Side-chain requirements of a minibinder against N-acetylglutamate synthase

The surface of N-acetylglutamate synthase that the binder covers consists of β-strands rich in aromatic residues, bordered by loops that present backbone groups, small hydrophobic side chains and scattered charges. The binder is a 93-residue helical protein that meets this surface mainly through its first and third helices and the loop leading into its fourth. All structures and binding outcomes described here are model predictions, and experiments might show otherwise.

Target sequence: MARSLDGLVLAPVADQAPGQVGTRTRFTYHEKDGEIWAEYTGGDVVRGHLVGTREGDRLDFRYVQLKEDGTTSSGHCVSTVVELPDGRVRLEESWEWESQAGSGTSVVEQVTAHEH

Starting binder sequence: MSEEERRRETRRAFGELLDEADDLKAEARRHPELREAILEALVEKAKELFTPEEIAEEVEFYEEFYRRNGPMVSPSALVKELLRRLKEYARRQ

This is the structural model for those sequences.
Amino acid sequence: MARSLDGLVLAPVADQAPGQVGTRTRFTYHEKDGEIWAEYTGGDVVRGHLVGTREGDRLDFRYVQLKEDGTTSSGHCVSTVVELPDGRVRLEESWEWESQAGSGTSVVEQVTAHEH
Amino acid sequence: MSEEERRRETRRAFGELLDEADDLKAEARRHPELREAILEALVEKAKELFTPEEIAEEVEFYEEFYRRNGPMVSPSALVKELLRRLKEYARRQ
Repeated sequence: MARSLDGLVLAPVADQAPGQVGTRTRFTYHEKDGEIWAEYTGGDVVRGHLVGTREGDRLDFRYVQLKEDGTTSSGHCVSTVVELPDGRVRLEESWEWESQAGSGTSVVEQVTAHEH
Repeated sequence: MSEEERRRETRRAFGELLDEADDLKAEARRHPELREAILEALVEKAKELFTPEEIAEEVEFYEEFYRRNGPMVSPSALVKELLRRLKEYARRQ
């Protein structure tokens, strides 16, 4: 059974770069009855939101973000939900901008909770 | 130290500089009067740590990295301006 995304916090996986710049974006996902949405912030994104649907392990959503300079950007993403051996969720994403040129792929994974 | 080992160390250290800039984003936003001083200090730190050739190479790498990773990995305005200044510095050398 595909794991619910509801209440999960995910972050980008940037293993192709040695620094951590950009991995500080955090997505708080929600899911109910095949509907998904999330709030996110990080980098120059002051407020980000996404909304869409889930069918099985496939997500199909649109996103919009407000940047530090006051402009907005938006796009479309199709993601595959993968459960890792340790039980964390990974999303493998195929994104494209709709407000500007550009498309590509990315990965976000559930962050590990730390108690300190 | 081999050239490959040096390049890996440079990549790691430059990444740490960008992380430092990103950590200062909130302070620069709260105190716009400090933003210029913060940027100047980060630029001077880069000049102390790296050669102009290393700076040019790292700027090119991170610009491509941010472009490829799109909406999920978006550098702060402070990081973007730091990279722009370092690129200009390296070009003039």

Each variant carries one or more mutations in the binder and is compared with the reference, the best design up to that point.

Once Y62F is made, the binder is predicted to grip the target about as tightly as the starting design does. Tyr62, in the third helix, only grazes target Ala17 and Pro18, whereas phenylalanine rests against Pro18. The hydroxyl appears dispensable here, but removing it brings no clear gain, and the reference stands.

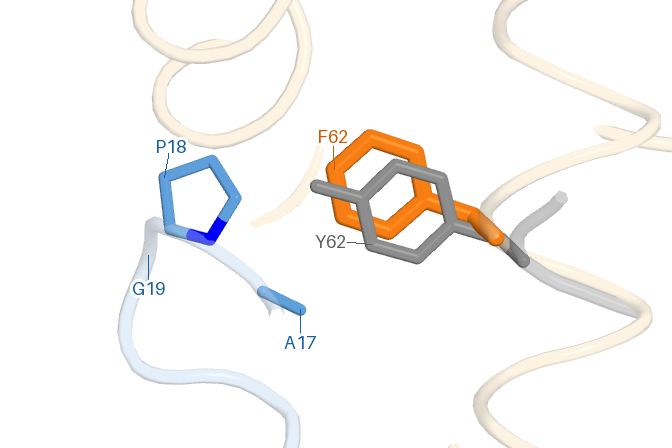
Y62F beside target Ala17, Pro18 and Gly19, with the old side chain in gray, the new one in orange and target residues in blue. Dashes in these pictures mark polar contacts in a single prediction; some don't hold up in repeat predictions, and the text doesn't count them.

For the modelled complex, the variant combining A37K and Y66I is affinity-neutral and is not kept. Binder position 37 makes no lasting contact with either side chain. Isoleucine gives up the packing of Tyr66 against target Val21, but binder Pro75 now meets that valine, which may compensate.

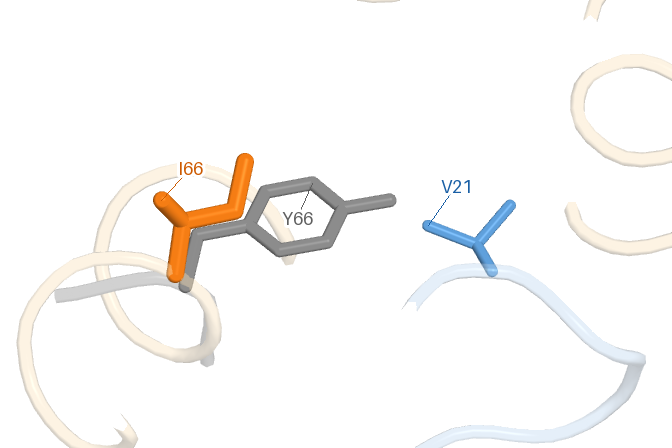
Y66I beside target Val21.

If G70S and S76N go ahead, the reference is expected to be matched as a binder, so it stays. Gly70 lies at the edge of target Trp95 and Trp97, and serine hydrogen-bonds to both, reaching Trp95 through its backbone. Asn76 lies against target Gly43 as Ser76 did. The new bonds may be offset elsewhere, since binder Lys25 loses its bond to the Gly43 backbone and binder Ser74 rearranges its bonding to target Asp44.

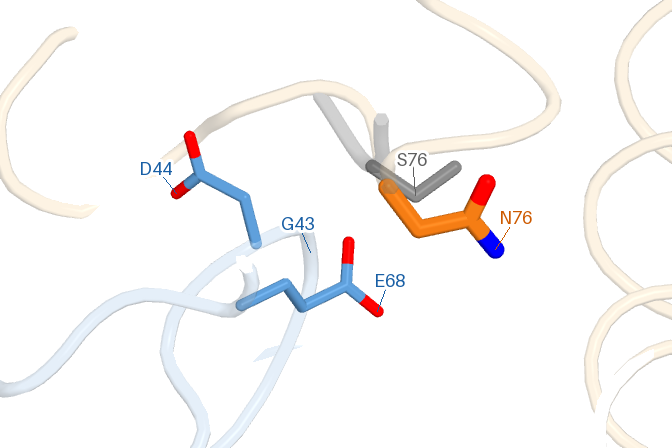
S76N beside target Gly43, Asp44 and Glu68.

With Y66I made alone, the computed grip is about as tight as that of the reference. Contact between position 66 and target Val21 again disappears, while binder Pro75 gains a backbone hydrogen bond with target Asp44. The starting design thus tolerates a smaller hydrophobic residue here, although the mutation is not retained.

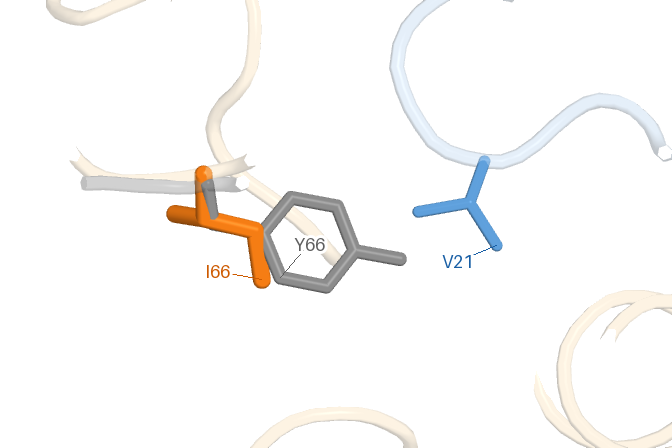
The single mutation Y66I beside target Val21.

The variant carrying E27L and A77K is predicted to enhance affinity and becomes the reference. At the start of the fourth helix, Lys77 keeps the backbone hydrogen bond that alanine made to target Glu68 and adds packing against it, bringing a long, positive side chain beside an acidic one. Position 27 has no stable target contact before or after, yet its helix adjusts: binder Asp19 bonds to the backbone of target Gly22, and binder Asp22 exchanges its salt bridge with target Arg24 for packing against Gly22 and Thr23. Either mutation could be responsible for the gain.

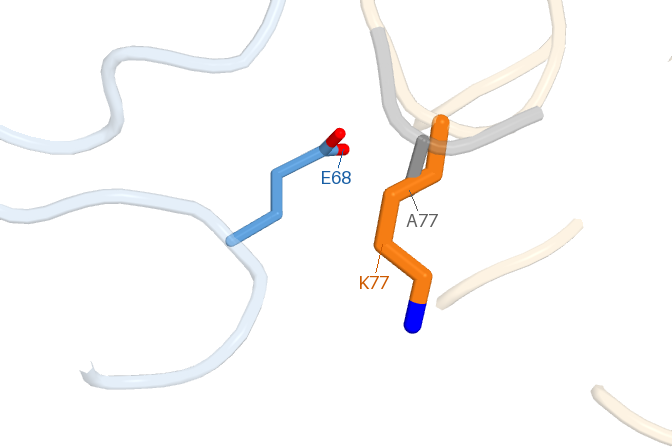
A77K beside target Glu68.

If M72A is introduced, the reference is expected to remain the better binder. Alanine preserves both the backbone hydrogen bond from this loop position to target Thr25 and the packing against target Phe27, so these contacts do not explain the decline. A plausible inference is that a methyl group fills the space over the target's strands less well than methionine.

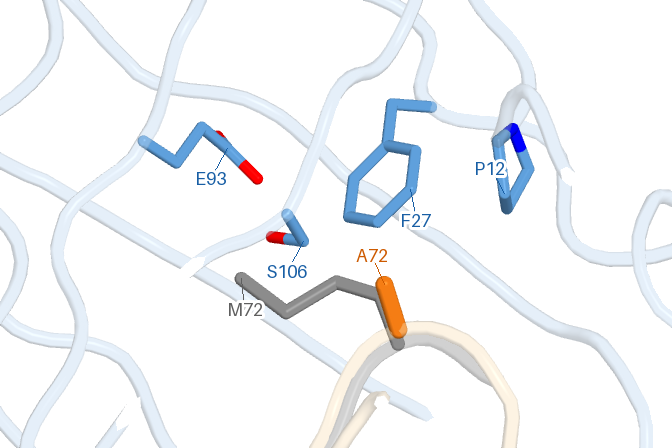
M72A among target Pro12, Phe27, Glu93 and Ser106.

Once Y66R and V73E are made, the binder is predicted to hold the target far more loosely. In the current reference, Tyr66 packs against target Val21 and hydrogen-bonds to its backbone, while Val73 rests on target Pro12. Neither replacement keeps a steady contact. Charged side chains probably suit these nonpolar partners poorly, though the cost cannot be divided between the two mutations.

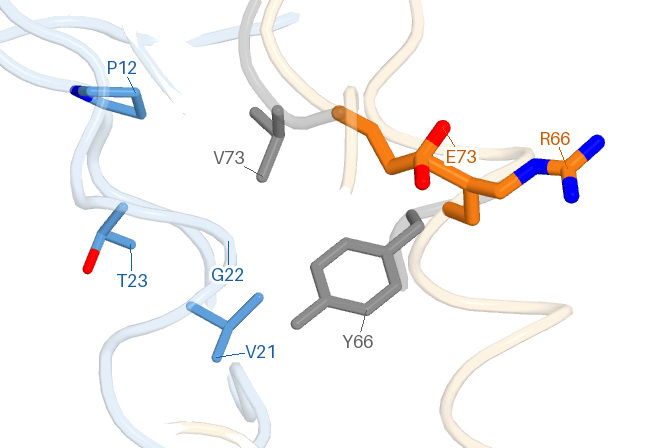
V73E and Y66R near target Pro12, Val21, Gly22 and Thr23.

In the modelled complex, P71G is an affinity-enhancing mutation, and it is carried forward. Pro71 packs against target Tyr63, Trp95 and Trp97, whereas glycine only brushes these residues and Gln65. In the first helix, binder Asp19 moves from target Gln20 and Val21 toward Gly22 and Thr23. Since local packing decreases, the benefit may come from backbone freedom, with glycine letting the loop adopt a shape that proline forbids.

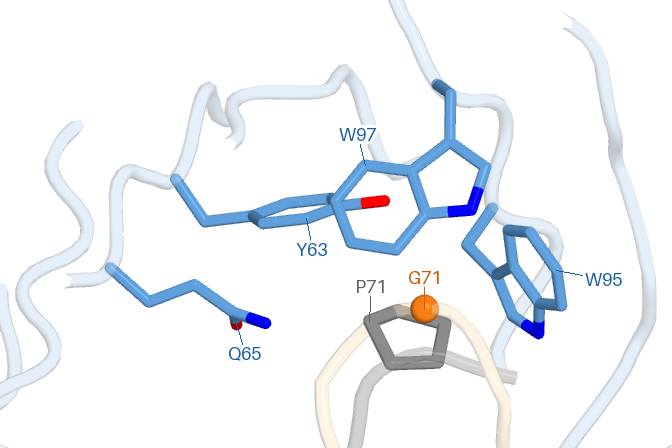
P71G beside target Tyr63, Gln65, Trp95 and Trp97.

If L24K and Y62F go ahead, the reference is predicted to be outperformed, and this variant replaces it. Binder position 24 has no persistent target contact in either form. Phe62 retains the tyrosine's packing against target Val21 but loses its packing and hydrogen bond at Gly22. Meanwhile, binder Arg11 gains contact with target Asp15, and binder Arg12 and Asp19 with target Gln20. Y62F alone was neutral in the starting design, so the improvement may reflect Lys24, the altered surroundings of position 62, or both.

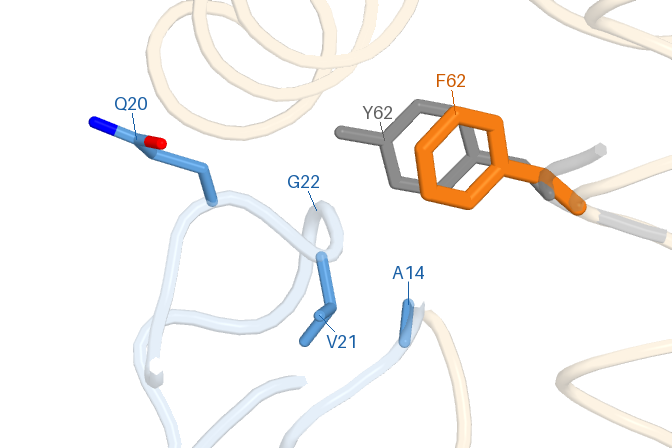
Y62F beside target Ala14, Gln20, Val21 and Gly22.

With D19L and F65A made, the computed grip is much looser than that of the reference. Asp19 hydrogen-bonds to the backbone of target Gln20 and Gly22 and forms a salt bridge with target Arg24; leucine lies against the same loop but can supply neither interaction. Phe65 covers target Val13, Ala14 and Val21, whereas alanine scarcely reaches Val21. A polar anchor and a hydrophobic contact are lost together, and both losses probably contribute.

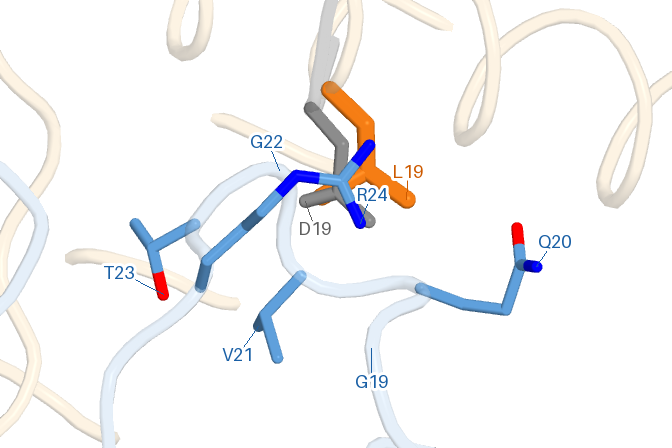
D19L beside the target loop from Gly19 to Arg24.

The R68A variant is predicted to reduce affinity sharply. Arg68, in the third helix, makes only glancing contact with target Trp95, Gly104 and Thr105, and Ala68 even gains a backbone hydrogen bond to Trp95. The local contacts therefore do not account for the result. The first helix does lose packing against target Asp15 and Gln20, suggesting that the arginine may influence how the binder sits as a whole.

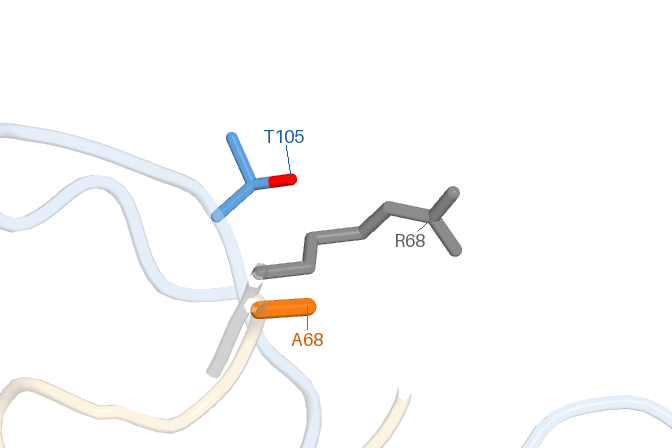
R68A beside target Thr105.

If G70S is introduced alone, the reference is expected to be by far the better binder. Serine, like glycine, merely skims target Trp95 and Trp97, without the hydrogen bonds it made earlier. Binder Arg68 gains a salt bridge to target Asp15, but binder Asp19 loses packing against target Gln20 and its bond to Gly22. Serine was tolerated alongside S76N when position 71 was still proline, so the need for glycine may be particular to the present loop.

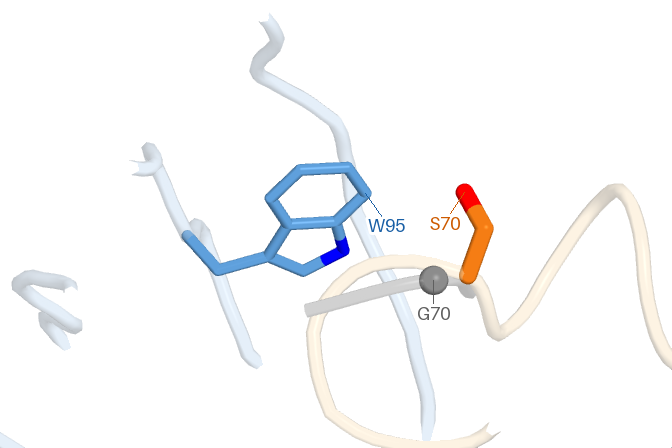
G70S beside target Trp95.

Once F61V and G70V are made, the modelled binder grips far more loosely than the reference. Binder Phe61 rests against target Ala14, a contact that the shorter valine loses. Val70 packs against target Trp95 more fully than glycine does, but nearby binder Asn69 and Met72 lose contact with target Ser106 and Tyr40, respectively. A branched residue may distort the loop, although the missing aromatic ring could matter as much.

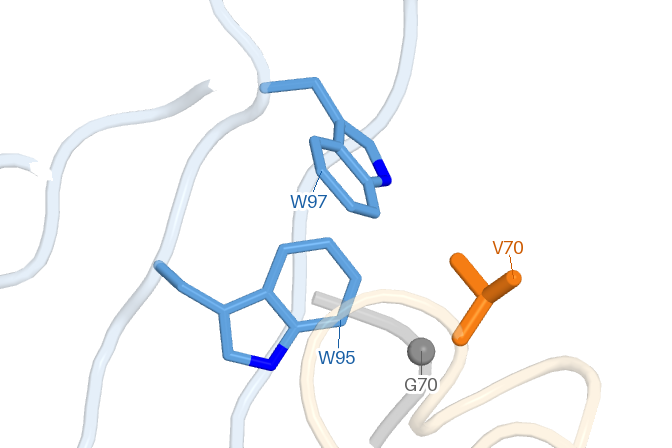
G70V beside target Trp95 and Trp97.

The variant combining R8F and F62I is computed to be strongly affinity-reducing. Phe8 lies against target Gln16 as Arg8 did, but replaces a charge with a nonpolar ring beside a polar loop. Ile62 hardly reaches target Val21, which Phe62 covered, and the first helix loses packing against target Asp15 and Gln20. Either change could unsettle this edge of the interface.

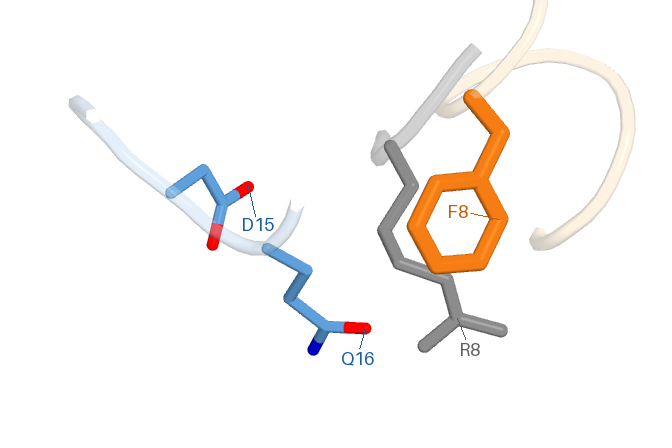
R8F beside target Asp15 and Gln16.

If G15H and F65L go ahead, the reference is predicted to remain much the stronger binder. In the first helix, Gly15 sits lightly against target Gln20, Val21 and Gly22; histidine packs against the latter two and bonds to the Gly22 backbone. Leu65, however, keeps only target Ala14 among the partners of Phe65, and binder Tyr66 loses its packing against Val21. The histidine may crowd this loop, the leucine may cover too little of it, or both.

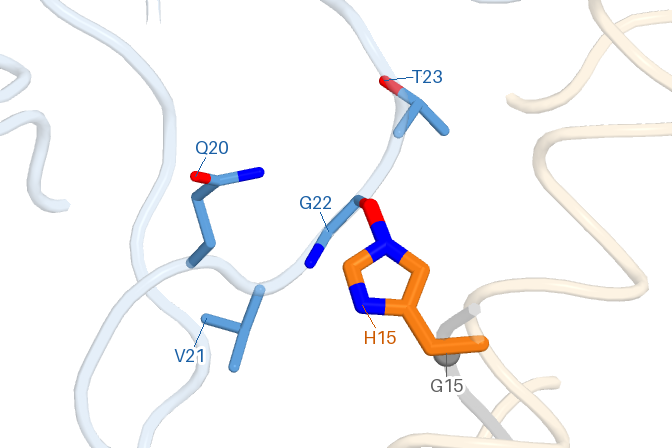
G15H beside target Gln20, Val21, Gly22 and Thr23.

With G71P and K77A made, reversing two retained mutations, the expected grip is far looser. Proline recovers its packing against target Tyr63, Trp95 and Trp97 but lacks the backbone hydrogen bond that Gly71 now makes to target Gln65. Ala77 keeps the backbone bond to target Glu68. The binder also shifts on the target, and its first helix changes partners. This agrees with the earlier benefit of glycine at position 71, though removing the lysine may share the blame.

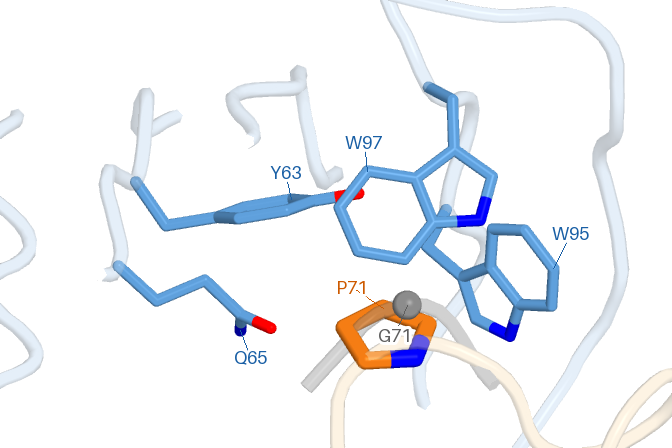
G71P beside target Tyr63, Gln65, Trp95 and Trp97.

For the modelled complex, the variant with F65I and R67M greatly reduces affinity. Isoleucine retains contact with target Ala14 but loses Val13 and Val21, and binder Met72 parts from target Cys77. Position 67 has no regular target contact with either residue. Lost aromatic coverage is the simplest explanation and fits the alanine and leucine variants at position 65, although each of these replacements came with a second mutation.

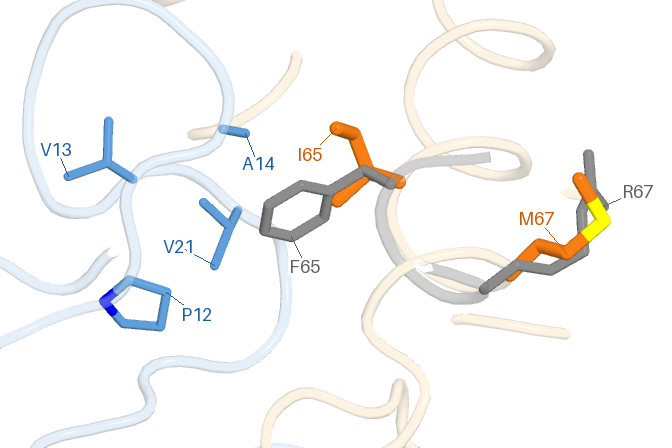
F65I and R67M, shown with target Pro12, Val13, Ala14 and Val21.

The best design overall is therefore the reference established by L24K and Y62F, which also carries E27L, P71G and A77K. It is predicted to bind far better than the starting design, and its interface is modelled with confidence.

Final binder sequence: MSEEERRRETRRAFGELLDEADDKKALARRHPELREAILEALVEKAKELFTPEEIAEEVEFFEEFYRRNGGMVSPSKLVKELLRRLKEYARRQ

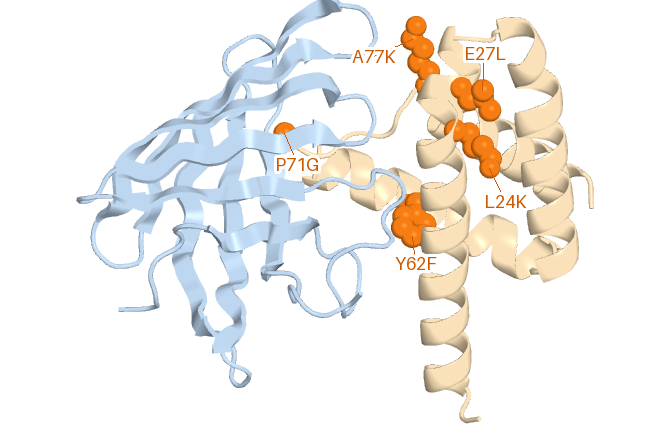
The final complex, with the target in pale blue, the binder in pale orange and side chains that differ from the start as orange spheres.

Taken together, the predictions favor an aromatic face on the binder's third helix, where Phe61, Phe62, Phe65 and Tyr66 cover target Val13, Ala14 and Val21. On the first helix they favor acidic residues, with Asp19 and Asp23 pairing with target Arg24 and Asp19 also bonding to the adjacent target backbone. Binder Arg8, Arg11 and Arg12 line the polar edge formed by target Asp15, Gln16 and Gln20.

In the binder's loop, the favored arrangement is glycine at positions 70 and 71, a long hydrophobic residue at 72 and a nonpolar one at 73 against target Pro12. In the final complex, Met72 lies among the target's Phe27, Tyr40, Phe61, Tyr63 and Cys77. Hydrogen bonds from binder Lys25, Ser74 and Lys77 to target Gly43, Asp44 and Glu68, respectively, border this region. Binder Arg68 is worth preserving despite its sparse contacts, while Lys24 with Phe62, and Leu27 with Lys77, show a benefit only as pairs.

The predictions argue most directly against shortening Met72 or Arg68 to alanine, placing proline at 71, or putting serine at 70 in the final loop. With less certainty, because the mutations were paired, they disfavor shrinking the phenylalanines of the third helix, removing the charge at 8 or 19, enlarging Gly15, and introducing charges at 66 and 73.